Mutating a nanobody against a translation elongation factor-like protein

The surface covered by this nanobody is a set of β-strands and adjoining loops on a translation elongation factor-like protein from unclassified Candidatus Peregrinibacteria. It combines hydrophobic side chains, charged residues and backbone groups available for hydrogen bonding. All structures and binding outcomes described here come from computational prediction, not from experiment.

Target sequence: MKTCGVCEGYFDKIEVAIIKLTGTLKVGERIIFEKIDGLFEQKVESMQINRKDVKRAKAGSDIGLKVAMKPNVGTTVYKVIQ

Starting nanobody sequence: QVQLQESGGGLVQPGGSLRLSCAASGSSFSIPIMGWYRQAPGKQRELVAAITRDGQTLYADSVKGRFTISRDNAKNTVYLQMNSLKPEDTAVYYCTAQGSSSRRFYWGQGTQVTVSS

Residues are numbered sequentially along each chain, not by an antibody scheme. In the starting model, the binder's CDR1 loop meets target I32 and L39, while CDR2 lies against target M1, Y78, V80 and I81. CDR3 reaches target A68 and M69 and the stretch from D37 to E41, and the framework also contributes, around target E34 and L39. Each mutant is made from, and compared with, the best design so far, called the reference.

Mutant 1 combines Q56R in CDR2 with F105M in CDR3. Binder Q56 hydrogen-bonds to the backbone of target M1 and I81 and rests against V80 and I81, while binder F105 lies on target D37 and L39. The mutant is predicted to bind far less avidly than the reference. No reliable complex emerges, so the loss cannot be traced to either mutation.

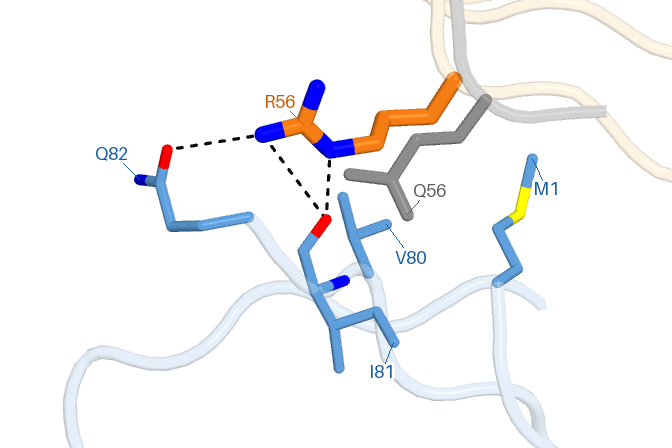
Q56R is shown near target M1, V80 and I81, with the old side chain gray, the new one orange and target residues blue. Throughout, dashed lines are the polar contacts of just the one model drawn; a bond that most other predictions lack is treated as absent in the text.

Mutant 2 pairs P32L in CDR1 with Q56D. Binder P32 only grazes target E41, and Q56 holds the backbone near both ends of the target chain. In the prediction, these mutations make for an essentially unchanged binder, and the reference is retained. Binder L32 merely brushes target R30 and E41, while D56 preserves the backbone hydrogen bonds. Elsewhere, binder T57 gains a backbone bond to target M1, and binder Y37 loses its bond to target L39. Aspartate appears able to do the glutamine's job in this setting.

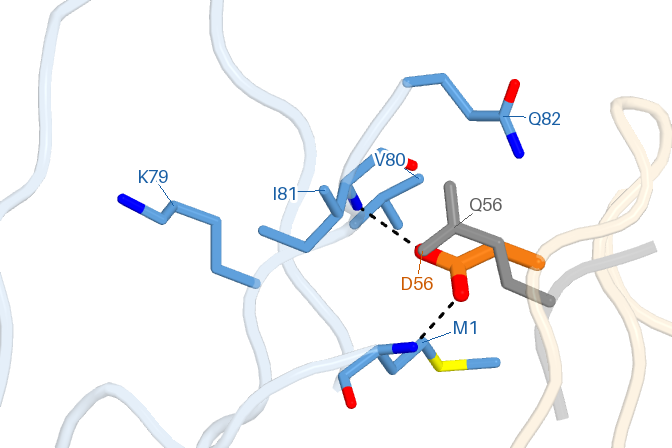
Q56D is shown with target M1, K79, V80 and I81.

Mutant 3 carries A50E in CDR2, where the alanine makes only glancing contact with target L39. Modelling places it far below the reference. With no dependable pose to inspect, the likely explanation is that a longer, charged side chain fits poorly beside the leucine, since burying a carboxylate without a polar partner is costly.

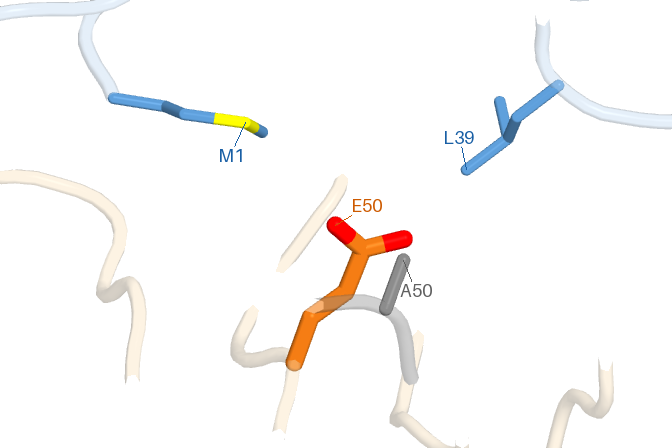
A50E is shown with target M1 and L39.

Mutant 4 introduces T52Y and Q56F, both in CDR2. Binder T52 rests on target M1, whose backbone also bonds to Q56. The expectation is that the pair greatly weakens binding. The nanobody cannot be placed with confidence. Phenylalanine lacks the glutamine's hydrogen-bonding groups, and two rings may crowd this region, but their effects are not separated.

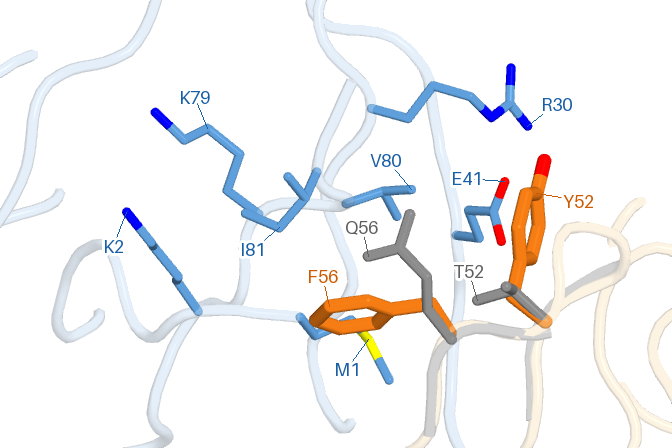
Q56F and T52Y are overlaid on the earlier design's pose, with target residues including M1, V80 and I81.

Mutant 5 carries Q98K in CDR3. The glutamine lies against target F40 and hydrogen-bonds to the backbone of target E41. Predicted binding goes down. The mutant's position on the target is uncertain, although a positive charge is plausibly unwelcome against the nonpolar ring of F40.

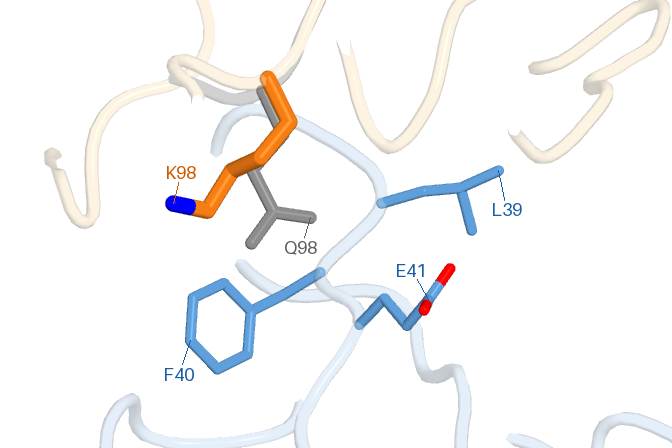
Q98K is overlaid on the earlier design's pose beside target L39, F40 and E41.

Mutant 6 joins Q56L with L58F in CDR2. Binder Q56 bonds to the backbone of target M1 and I81, and binder L58 leans on target Y78. The computed verdict is much weaker binding than the reference, with no trustworthy complex. Lost hydrogen bonding at 56, added bulk at 58, or both could be responsible.

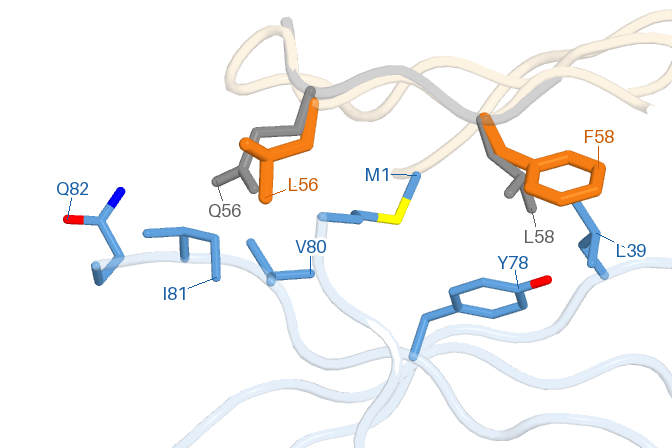
Q56L and L58F are superimposed on the earlier design's pose near target M1, Y78, V80 and I81.

Mutant 7 combines Q56W with Q98Y. Both glutamines hydrogen-bond to target backbone, the first at M1 and I81 and the second at E41. This mutant is expected to bind much less avidly than the reference. Its binding mode is unresolved. Large, rigid rings may be unable to stand in for the flexible amides, though either mutation could dominate.

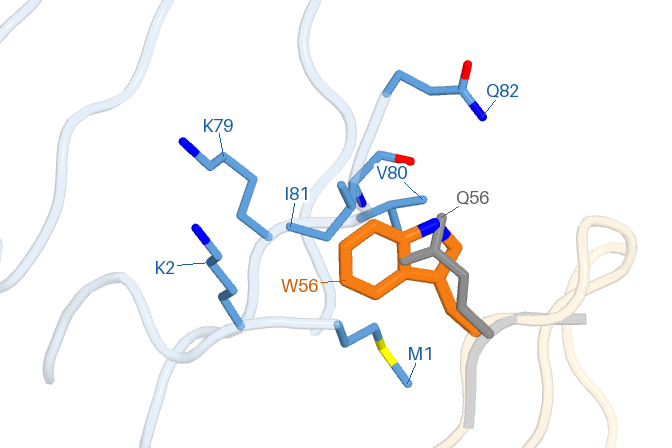
Q56W is superimposed on the earlier design's pose near target M1, K2, V80 and I81.

Mutant 8 pairs I33F in CDR1 with L58H. Binder I33 sits against target I32 and L39, and binder L58 against target Y78. The pair makes for a far worse predicted binder. Two hydrophobic contacts change together and no credible pose results, so the cause remains open.

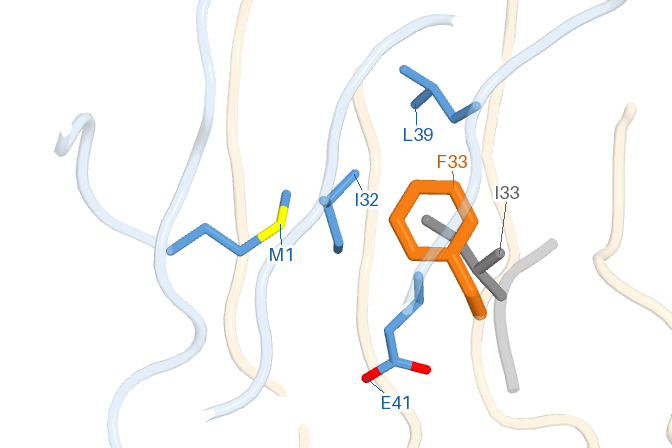
I33F is shown with target I32, L39 and E41.

Mutant 9 introduces L58Y together with R103P in CDR3. Binder L58 contacts target Y78, while R103 lies along target A68 and M69 and hydrogen-bonds to the A68 backbone. The prediction puts this mutant well below the reference, a large loss, and offers no reliable contacts. Proline removes the arginine's reach and could distort CDR3, while tyrosine may be too large at 58.

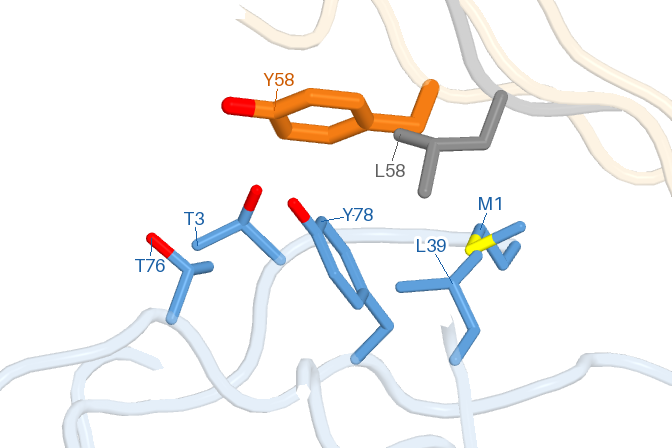
L58Y is shown with target M1, T76 and Y78.

Mutant 10 combines I33W with Q56V. It replaces the isoleucine that meets target I32 and L39 and the glutamine that bonds to target M1 and I81. The model suggests that binding weakens sharply, and it settles on no convincing arrangement. Valine's inability to form side-chain hydrogen bonds may matter, as may the size of tryptophan.

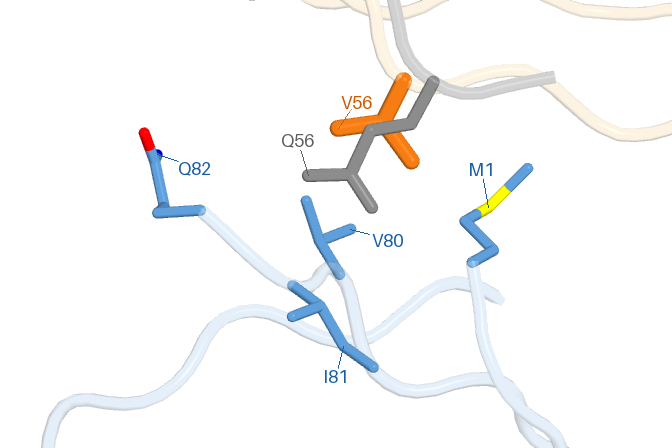
Q56V is shown with target M1, V80 and I81.

Mutant 11 pairs T57A in CDR2 with Q98M. Binder T57 scarcely reaches target M1, whereas Q98 contacts target F40 and the E41 backbone. Predicted binding goes up, and both mutations enter the reference. Binder A57 remains marginal, and M98 lies against target F40 and E41 without the former hydrogen bond. Binder Y37 and R103 also lose bonds to target backbone. A flexible, nonpolar methionine may suit F40 well enough to compensate, but T57A could share the credit.

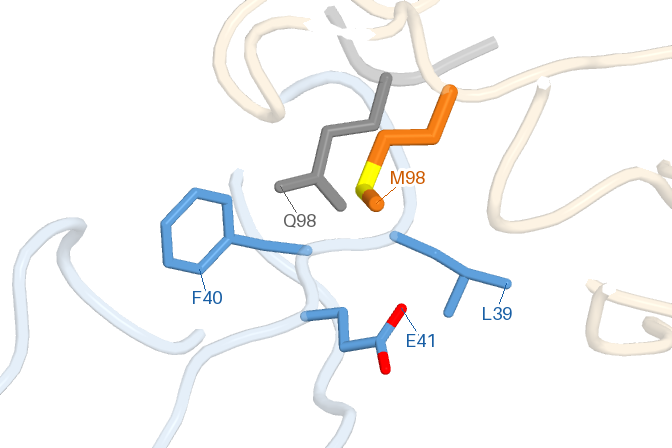
Q98M is shown with target L39, F40 and E41.

Mutant 12 carries F105N. In the current reference, the phenylalanine covers target G38 and L39. The computed verdict is greatly improved binding, and this mutant becomes the reference. N105 keeps the G38 contact and hydrogen-bonds to target K35 and the L39 backbone. Binder W107 gains a bond to the backbone of target D37, and binder L47 and R103 gain contacts with target E34 and M69, respectively. The gain belongs to this single mutation, probably because an amide satisfies polar groups that a phenyl ring cannot.

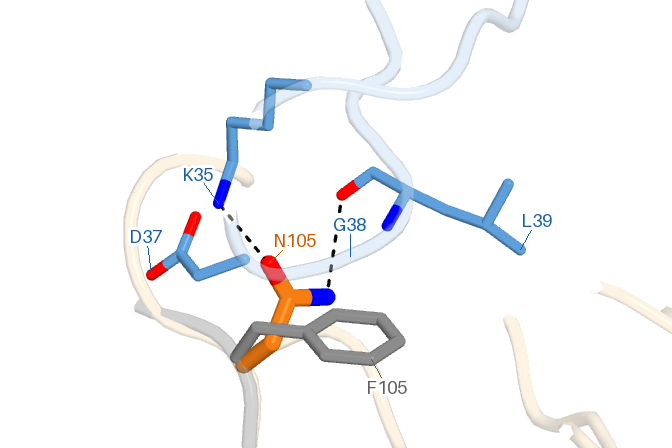
F105N is shown with target K35, D37, G38 and L39.

Mutant 13 combines I33V with N105G. Binder I33 now touches target I32 and E41, and N105 bonds to target K35 and L39. The mutant is predicted to bind less avidly than the reference. V33 retains the isoleucine's contacts and adds target L39. G105 forms a backbone hydrogen bond to target D37 but gives up the asparagine's interactions, making it the likelier, though unproven, cause.

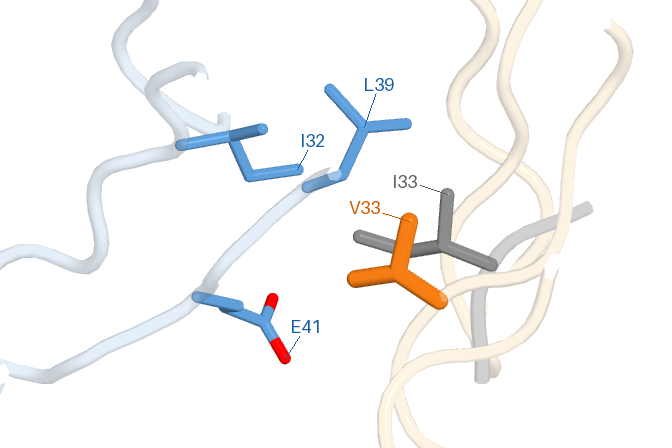
I33V is shown with target I32, L39 and E41.

Mutant 14 pairs I33Y with S100R in CDR3. Binder I33 contacts target I32 and E41, while S100 has no persistent partner. These mutations make for a better predicted binder, and both pass into the reference. Y33 keeps the contacts and adds a hydrogen bond to target E41. R100 lies against target R30, despite their like charges. CDR2 also adjusts: T52 and the A57 backbone engage target M1 as Q56 loses its bond there. Binder W107 loses its bond to target D37. The tyrosine hydroxyl is a plausible source of the gain, but neither mutation is tested alone.

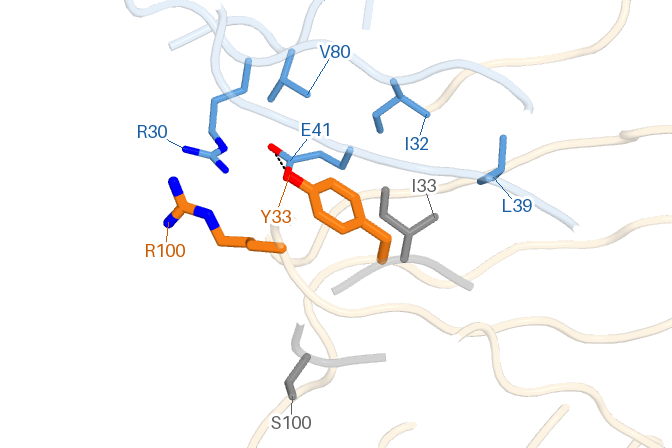
I33Y and S100R are shown with target R30, I32, L39 and E41.

Mutant 15 introduces Q56N and R103Y. Binder Q56 touches target M1 and I81 and bonds to the I81 backbone. Binder R103 rests on target M69 and bonds through its own backbone to target K35. Modelling places the mutant far below the reference. N56 keeps the I81 bond but loses the packing, and Y103 keeps M69 but loses the K35 bond. Either loss may contribute, though these modest changes do not clearly explain so large a drop.

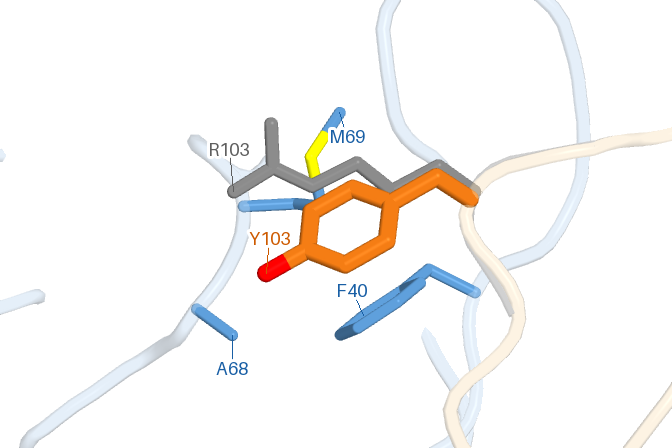
R103Y is shown with target F40, A68 and M69.

Mutant 16 combines Q56F with S101F in CDR3. Binder Q56 engages target M1 and I81, while S101 hydrogen-bonds to target R30 and, through its backbone, to target E41. The expectation is that binding weakens severely. No well-defined complex is obtained. Both mutations replace a hydrogen-bonding side chain with a bulky nonpolar ring, and either could disrupt the fit.

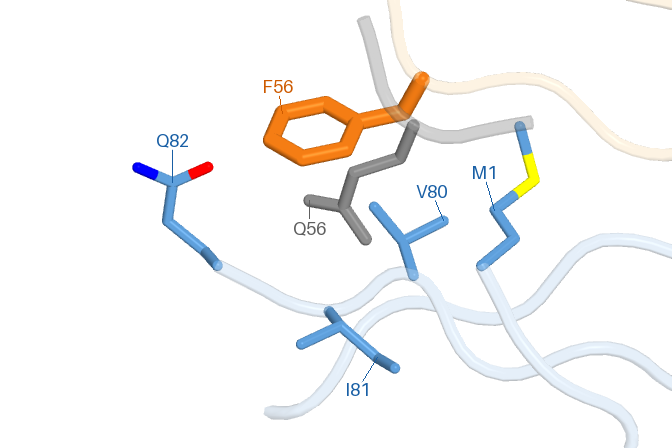
Q56F is shown with target M1, V80 and I81.

The best design is mutant 14, which carries I33Y, T57A, Q98M, S100R and F105N. It is predicted to bind far better than the starting nanobody, and its interface is modelled with confidence.

Final nanobody sequence: QVQLQESGGGLVQPGGSLRLSCAASGSSFSIPYMGWYRQAPGKQRELVAAITRDGQALYADSVKGRFTISRDNAKNTVYLQMNSLKPEDTAVYYCTAMGRSSRRNYWGQGTQVTVSS

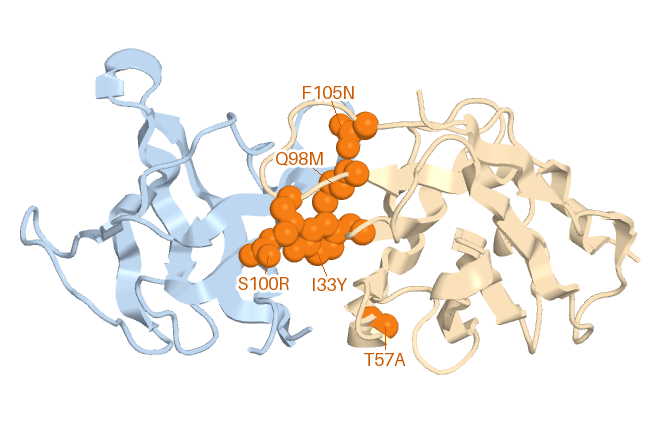
The whole final complex is shown with the target pale blue, the binder pale orange and side chains that differ from the start as orange spheres.

Against this target, the predictions favor a binder that covers the hydrophobic side chains of target I32, L39 and F40 while hydrogen-bonding to the polar groups around them. The clearest preference is for a small amide, asparagine, at binder position 105, facing target K35 and the L39 backbone. Nonpolar methionine at 98, against target F40, and tyrosine at 33, bonding to target E41, are also favored, although each arrives with a companion mutation. Binder Y37 and L47 support the interface at target E34 and L39, and binder S101 and R103 tie CDR3 to target R30, E41, K35 and M69.

In CDR2, the predictions favor keeping A50 small, retaining T52 and L58, and placing a polar side chain at 56 that both packs and bonds to target backbone, as glutamine does and aspartate can. They disfavor glutamate at 50 and lysine at 98, both charges set beside hydrophobic target residues. They also argue against hydrophobic or very large residues at 56, rings at 52, 58 or 101, and proline or tyrosine at 103, though this advice rests entirely on double mutants.